# Shaping a minibinder for a STAS/SEC14 domain-containing protein

The target, a STAS/SEC14 domain-containing protein from a Betaproteobacteria bacterium: MRYKFTMIHDCLRAELVGRESVDETQEFIRAVAAQAQKTRCPRILVWVRRSRPIFKVEQYRISEYFKQLAANREVRVALLADSEEVRAAHEYIEVLARQQGANVRAFREEPPALEWLKAPVLQSQEKR

The starting binder, an 87-residue helical miniprotein: SLRAAIEAGNLTVETIDRVFDQMPRVLLELRRAGEGDRRIRARFRAKLAEMKLLIDQFARSDDPEIQAEYRELKLFHDFVRDRYFAQ

The two are predicted to dock like this:
Amino acid sequence: MRYKFTMIHDCLRAELVGRESVDETQEFIRAVAAQAQKTRCPRILVWVRRSRPIFKVEQYRISEYFKQLAANREVRVALLADSEEVRAAHEYIEVLARQQGANVRAFREEPPALEWLKAPVLQSQEKR
Amino acid sequence: SLRAAIEAGNLTVETIDRVFDQMPRVLLELRRAGEGDRRIRARFRAKLAEMKLLIDQFARSDDPEIQAEYRELKLFHDFVRDRYFAQ
């Protein structure tokens, strides 16, 4: 697994490559949270490449991260994938995040994701 | 198949892992079908019913490992039911 961060259009772009395990997933999520805090950027774009789809959300303890995101409603996370399988998993994650009040959305392409991340709060309604 | 595993009494963690290995394809087919393809939806409604049978049998297990895995399967089952079949 490798990952890197760049700032693009006032968004924190996190590229993730080759993620497979629970430990790798938790390391990456902690790294994203630390970088977002360091940059004070509430607009996070995650681009997941060549990675295993996540459907076992309790094994990955992802619900705890949804609670942290829900406590800070200004934070938005957009998820991009390079495969249909990971994109389907992102759609599942989006639904579970919304049930806990976390602003996480799945996208097919980067331009719509950036548009959503930068939209004013009044135009960026909660997904149900 | 999941029904064959149920009928054989082979209700192990590996049974649940096989379901999750198949889930990307199942979910992609449902997404393509949407609400307009009755044949594909009927096939996956039957698959959902098979998952329910497995969930119900695993919920009775004393084994902590099976209990953890059944909760994963239940979360996914409820998502598919609510997203695609709740009407």
């Amino acid at each position: 697994m490798r990952y890197k961060f760049t700032m693009i259009h006032d968004c924190l772009r996190a590229e993730l490559v080759g993620r497979e395990s629970v430990d790798e997933t938790q390391e990456f999520i902690r790294a994203v949270a630390a970088q977002a805090q360091k940059t004070r950027c509430p607009r996070i774009l995650v681009w997941v490449r060549r990675s295993r789809p996540i459907f076992k959300v309790e094994q990955y303890r992802i619900s705890e991260y949804f609670k942290q995101l829900a406590a800070n409603r200004e934070v938005r996370v957009a998820l991009l994938a390079d495969s249909e399988e990971v994109r389907a998993a992102h759609e599942y994650i989006e639904v579970l995040a919304r049930q806990q009040g976390a602003n996480v959305r799945a996208f097919r392409e980067e331009p719509p994701a950036l548009e959503w991340l930068k939209a004013p709060v009044l135009q960026s309604q909660e997904k149900r | 198949s999941l029904r064959a595993a149920i009928e054989a009494g082979n209700l192990t963690v590996e049974t649940i892992d096989r379901v999750f290995d198949q889930m990307p394809r199942v979910l992609l087919e449902l997404r393509r079908a949407g609400e307009g393809d009755r044949r594909i939806r009927a096939r996956f409604r039957a698959k959902l019913a098979e998952m329910k049978l497995l969930i119900d049998q695993f919920a009775r297990s004393d084994d902590p490992e099976i209990q953890a895995e059944y909760r994963e399967l239940k979360l996914f089952h409820d998502f598919v039911r609510d997203r695609y079949f709740a009407q």

The target site includes loop residues Phe55 and Lys56, the helical stretch Val57 to Gln59, and a helical surface from Glu84 to Leu96. All structures and binding outcomes here are computed, and none is measured.

Every replacement is made in the binder, and each design is compared with the baseline, the best design so far. The first baseline is the starting binder, for which no reliable bound position is predicted.

## The helices facing the target

Is Tyr84→Phe predicted to damage the interface?

Result: No, the outlook is about the same. Removing the hydroxyl from this helix 4 side chain leaves a ring with no consistent target contact. The baseline stays.

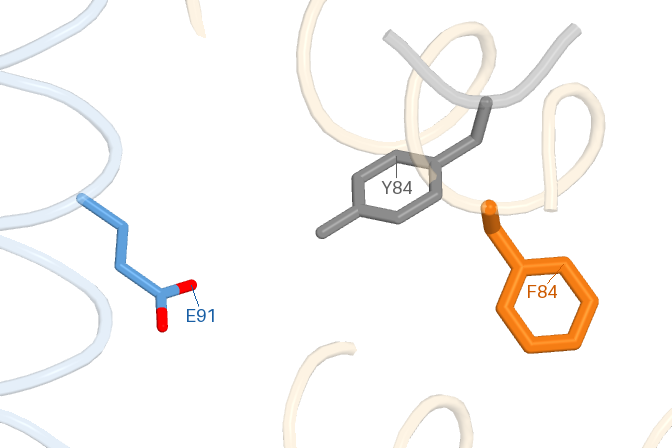
Tyr84→Phe with target Glu91; close-ups show old side chains in gray, new ones in orange and target residues in blue. Each close-up shows one of several predicted models, with close polar atoms joined by dashes; the text counts only contacts that most of the models share.

Would Pro24→Val tighten or loosen the modelled grip on the target?

Result: Tighten it greatly. The binder now takes a defined position, with Val24 in helix 2 resting against target Phe55. Proline lacks the backbone NH that helical hydrogen bonding needs, so valine may both steady the helix and offer the ring a nonpolar partner. This design becomes the baseline.

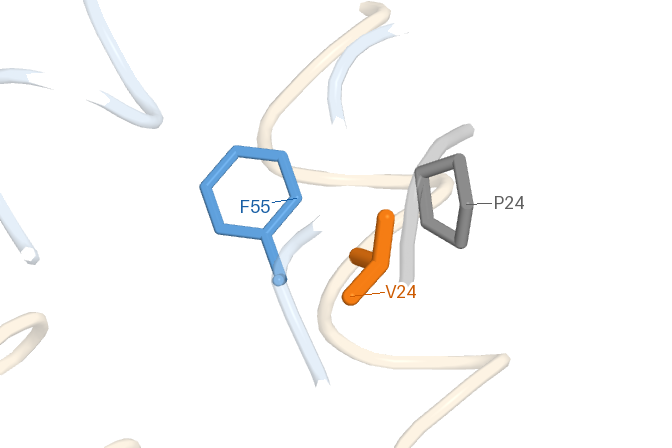
Pro24→Val with target Phe55, the old binder overlaid on the new pose.

Is Phe79→Pro predicted to improve on the baseline?

Result: No, it is a large step backward. Phe79 in helix 4 lies against target Glu91, Tyr92 and Val95, and with proline the binder has no dependable placement. The replacement removes a broad nonpolar surface and probably distorts the helix too, so either effect could be responsible.

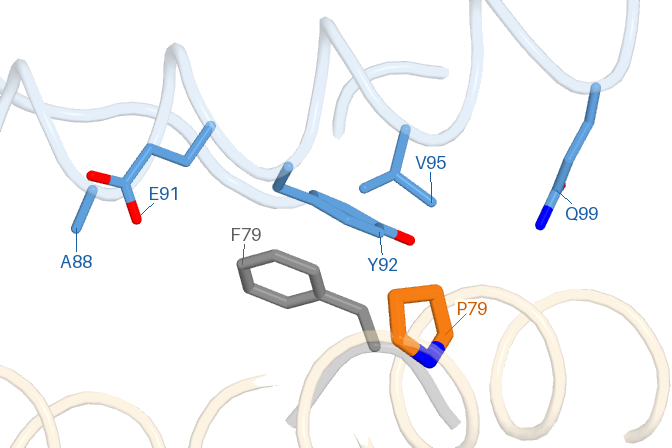
Phe79→Pro overlaid on the baseline pose, with target Ala88, Glu91, Tyr92, Val95 and Gln99.

## Around target Phe55 and Lys56

Does Asp17→Ile harm the modelled interface?

Result: Yes, predicted binding suffers badly. Asp17 in helix 2 forms a salt bridge with target Lys56, and the isoleucine design finds no convincing position. A branched, greasy side chain may be unwelcome at this polar spot. The outcome alone does not show that the salt bridge is required.

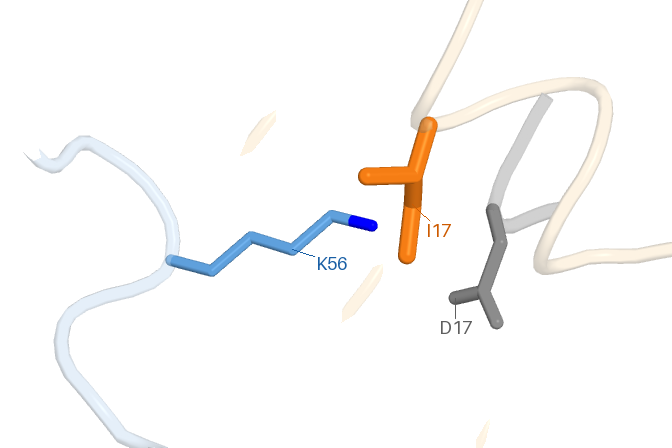
Asp17→Ile overlaid on the baseline pose, with target Lys56.

Is Leu28→Met expected to tighten or loosen the grip?

Result: Neither, likely. Leu28 in helix 2 touches target Pro53, Phe55 and Glu85, and methionine keeps the latter two. Binder Glu72 also stops leaning on target Glu58. A flexible nonpolar chain seems an adequate substitute here, but the baseline keeps leucine.

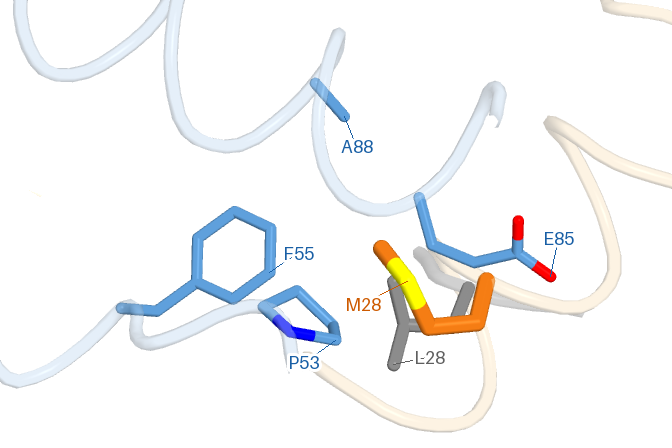
Leu28→Met with target Pro53, Phe55, Glu85 and Ala88.

Is Phe20→Trp + Leu27→Arg + Leu75→Asp + Phe76→Met a predicted improvement?

Result: No, it is far worse, and the bound arrangement becomes uncertain. In the baseline, binder Phe20, Leu27 and Phe76 surround target Phe55. Phe20 also meets target Lys56, Phe76 meets target Tyr92, and Leu75 covers target Leu96. Adding charges to these nonpolar contacts while reshaping the rings plausibly spoils the fit, though no single replacement can be blamed.

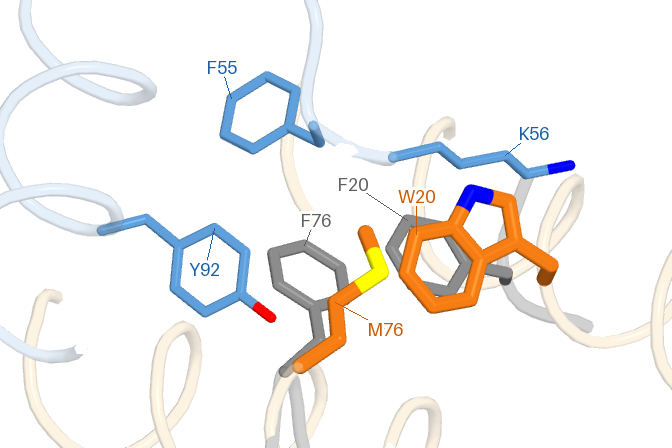
Phe20→Trp and Phe76→Met overlaid on the baseline pose, with target Phe55, Lys56 and Tyr92.

## Target Val57 to Gln59 and the neighboring contacts

Is Ala68→Ile + Glu72→Asp + Leu75→Asn + Phe76→Leu predicted to damage the interface?

Result: No, it likely benefits binding. All four positions lie in helix 4. Ile68 reaches target Glu58 and Gln59, where alanine made no lasting contact. Glu72 hydrogen-bonded to the backbone of target Glu58; the shorter Asp72 bonds to the backbone of target Val57, Glu58 and Gln59 and nestles against target Lys56 to Glu58. A carboxylate suits the exposed NH groups at the start of a helix, which may explain some of the gain.

Asn75 only grazes target Leu96 and its surroundings. Leu76 preserves the packing against target Phe55 and Tyr92, along with a backbone hydrogen bond to Tyr92. Elsewhere, binder Arg31 gains a hydrogen bond to the backbone of target Glu84, and binder Glu69 pairs with target Lys56. Binder Asp21 and Arg32 lose their salt bridges, and Leu28 leaves target Phe55. The credit belongs to the whole set, which becomes the baseline.

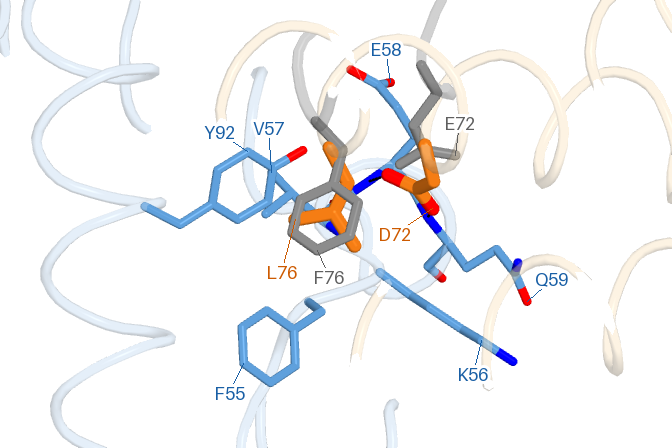
Glu72→Asp and Phe76→Leu with target Phe55 to Gln59 and Tyr92.

Would Leu28→Met + Arg31→Tyr + Arg71→Glu + Asp72→Glu tighten or loosen the predicted grip?

Result: Neither, likely. Arg31 in helix 2 forms salt bridges with target Glu84 and Glu91, but sits near the like charges of target Arg87 and Arg108. Tyr31 trades this mixture for packing and hydrogen bonds to target Glu91 and Arg108. Met28 spreads from target Glu85 onto Glu84 and Ala88, Glu71 makes no steady contact, and Glu72 retains the backbone bonds. Gains and losses may cancel, and the baseline stays.

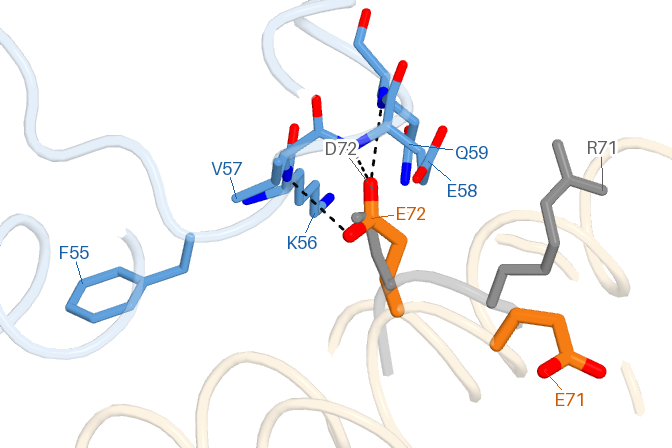
Asp72→Glu and Arg71→Glu with target Phe55 to Gln59.

Is Phe20→His predicted to outdo the baseline?

Result: No, the two are roughly equal. Histidine in helix 2 lies against target Phe55 and Lys56 as phenylalanine does, although binder Asp72 stops packing against target Val57. A smaller, more polar ring appears sufficient. The baseline keeps Phe20.

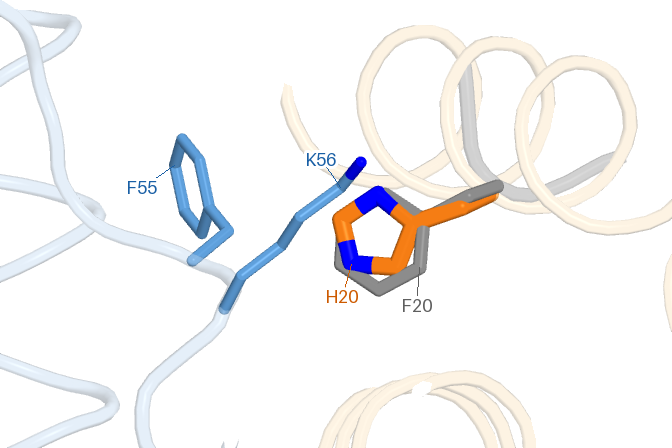
Phe20→His with target Phe55 and Lys56.

Does Val24→Leu + Leu28→Ala + Arg31→Val + Asp72→Glu hurt the modelled interface?

Result: Yes, binding likely suffers. Leu24 still meets target Phe55, but Ala28 hardly reaches target Glu85, and Val31 touches target Glu84 without arginine's salt bridges. Glu72 lacks the backbone bond to target Gln59 and brings its charge near target Glu58. Binder Phe20 also slips off target Phe55, and Asp21 takes over from Asp17 in pairing with target Lys56. Glu72 was tolerated in another combination, so the cost may come from thinner contacts overall.

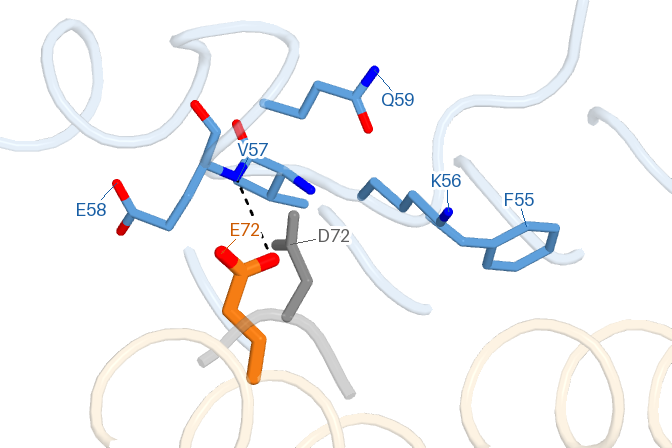
Asp72→Glu with target Phe55 to Gln59.

## Across target Phe55 and Tyr92

Is Leu28→Phe + Glu69→Lys + Leu76→Glu + Arg83→Lys expected to tighten or loosen the grip?

Result: Loosen it severely, leaving no trustworthy docking position. Glu76 would put a charge where leucine sits against target Phe55 and Tyr92, and Lys69 turns a partner of target Lys56 into a like charge. Both are plausible culprits. The contacts of Leu28 with target Glu85 and of Arg83 with target Glu91 are also at stake, and the effects cannot be separated.

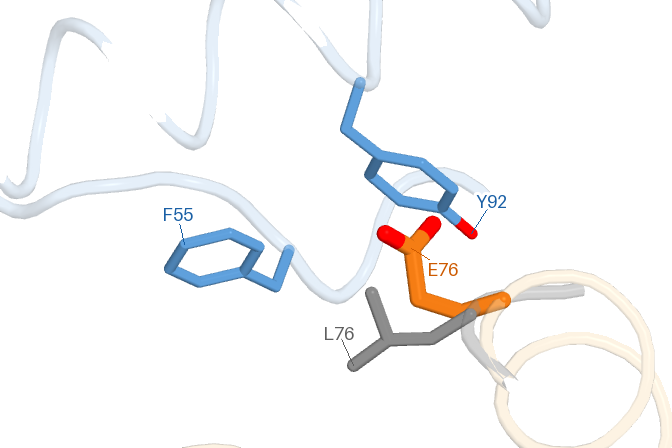
Leu76→Glu overlaid on the baseline pose, with target Phe55 and Tyr92.

Is Met23→Ala + Leu28→Phe + Glu50→Asp + Leu76→Phe a predicted improvement?

Result: No, it is about level. Phe28 extends from target Glu85 to Pro53 and Phe55, while Phe76 makes the same contacts as leucine. Positions 23 and 50 stay clear of the target. Binder Asp21 and Arg32 regain salt bridges as Glu69 loses its own. The baseline stays, but Phe28 can evidently be accommodated, which suggests it was not the main trouble in the previous design.

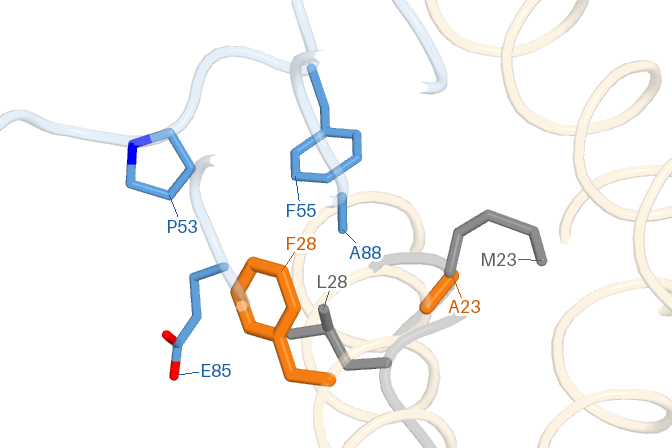
Leu28→Phe and Met23→Ala with target Pro53, Phe55, Glu85 and Ala88.

Is Asp17→Glu + Phe20→Met + Asp72→Phe + Asn75→Tyr predicted to damage the interface?

Result: Yes, heavily, and the binder no longer settles on the target with confidence. Phenylalanine cannot reproduce the side-chain hydrogen bonds from Asp72 to the target backbone, making it a reasonable suspect. However, Met20 also removes a ring beside target Phe55, Tyr75 adds bulk near target Leu96, and Glu17 lengthens a partner of target Lys56.

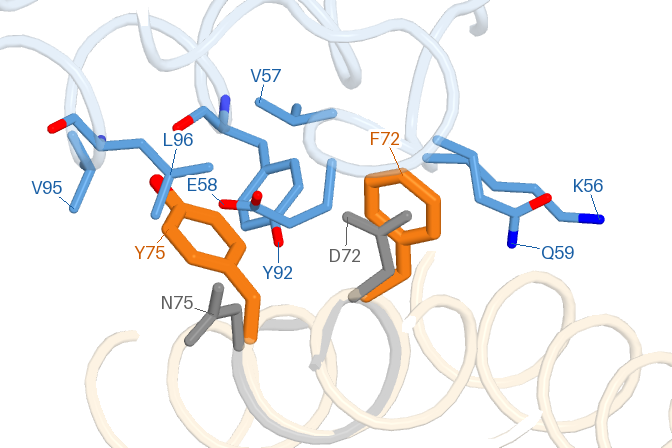
Asp72→Phe and Asn75→Tyr overlaid on the baseline pose, with target Lys56 to Gln59, Tyr92, Val95 and Leu96.

## Behind and along the binding face

Would Leu53→Ile tighten or loosen the modelled grip?

Result: Neither, likely. This helix 3 position has no regular contact with the target, whichever of the two similar side chains it carries. The baseline keeps leucine.

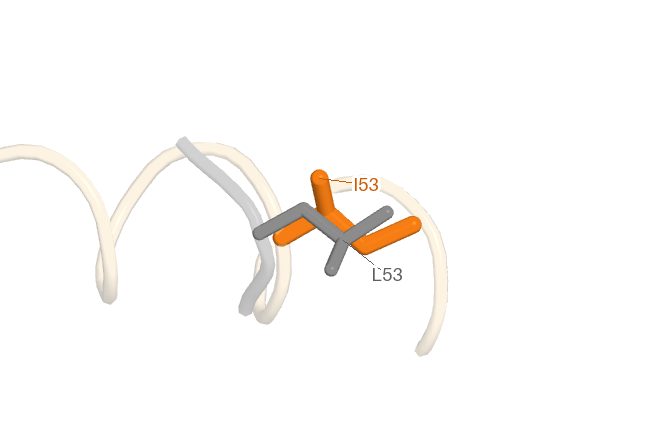
Leu53→Ile, with no target residue near enough to be drawn.

Is Leu27→Ile + Arg31→Gly + Asn75→Glu + Phe79→Ile predicted to improve on the baseline?

Result: No, it is a major step backward. The binder shifts, and none of the new residues holds a target contact. Gone are the packing of Leu27 against target Phe55, the salt bridges of Arg31, and the cover Phe79 gives target Glu91, Tyr92 and Val95. Binder Ile68 also leaves target Glu58. Weakening both binding helices together probably explains the shift.

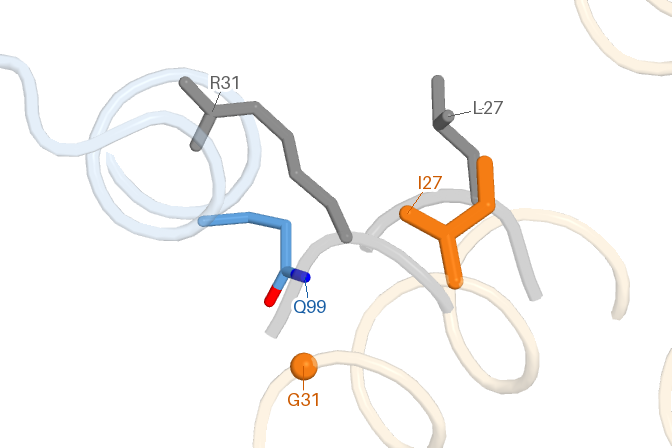
Arg31→Gly and Leu27→Ile with target Gln99, the old binder overlaid on the new pose.

Does Leu76→Tyr harm the modelled interface?

Result: Yes, binding likely suffers. Tyrosine keeps leucine's contacts with target Phe55 and Tyr92. Elsewhere, binder Glu69 loses its salt bridge and Arg31 its bond to the target backbone, while binder Arg71 pairs with target Glu58 and Asn75 meets target Leu96. These exchanges do not clearly explain the decline. Since phenylalanine is accommodated here in other designs, the added hydroxyl may be the awkward part.

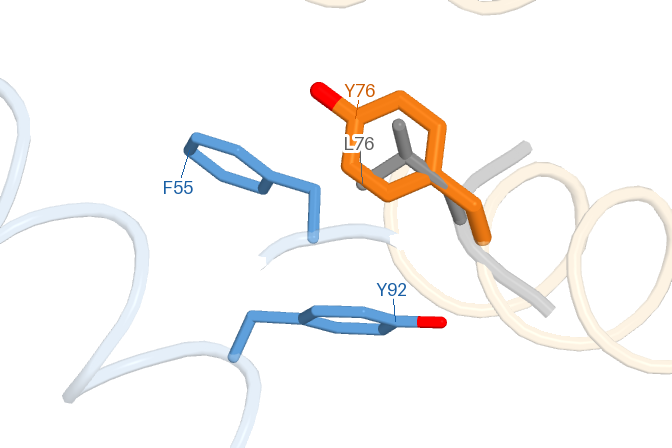
Leu76→Tyr with target Phe55 and Tyr92.

Is Asp17→Ser expected to tighten or loosen the grip?

Result: Neither, likely. Serine gives up the salt bridge and only brushes target Lys56, so that charge pair appears dispensable in this baseline. Isoleucine's poor showing may reflect its greasy bulk, or an earlier baseline in which binder Glu69 did not yet pair with the lysine. Asp17 stays.

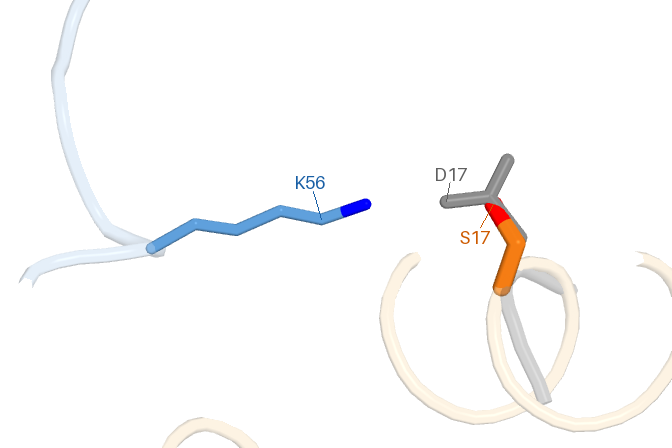
Asp17→Ser with target Lys56.

## What this target wants from a binder

The best design carries Pro24→Val + Ala68→Ile + Glu72→Asp + Leu75→Asn + Phe76→Leu. It is predicted to bind far better than the starting binder, with a confidently modelled interface.

Its sequence: SLRAAIEAGNLTVETIDRVFDQMVRVLLELRRAGEGDRRIRARFRAKLAEMKLLIDQFARSDDPEIQIEYRDLKNLHDFVRDRYFAQ

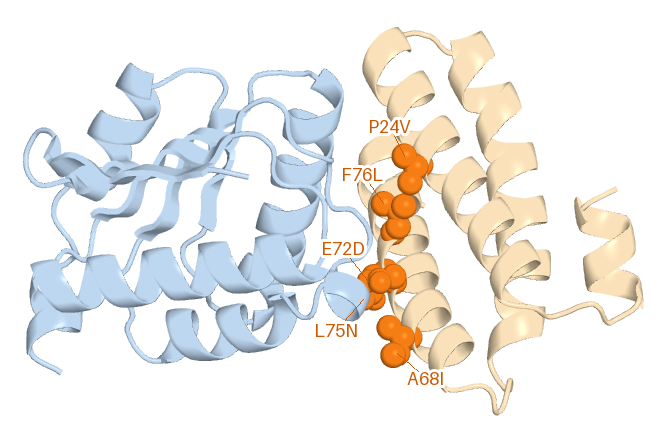
The final complex, with the target pale blue, the binder pale orange and side chains that differ from the start as orange spheres.

The predictions favor a largely nonpolar cradle for target Phe55 and Tyr92, built from binder helices 2 and 4. Valine at position 24 brings the largest single gain, supported by Leu27, Phe79, phenylalanine or histidine at 20, and leucine or phenylalanine at 76. Position 28 accepts leucine, methionine or phenylalanine.

Around this center, the favored binder presents a carboxylate at 72 to the backbone of target Val57 to Gln59, with Ile68 packed alongside. Binder Asp17 and Glu69 face target Lys56, though serine also serves at 17. Binder Arg31 and Arg83 meet the acidic patch of target Glu84 and Glu91, and Tyr31 is tolerated in one combination.

The predictions argue against proline at 24 or 79, isoleucine at 17 and tyrosine at 76. With less certainty, because the replacements come in groups, they also discourage charges in the nonpolar cradle, lysine at 69, an aromatic ring at 72, and trimming several contact side chains at once.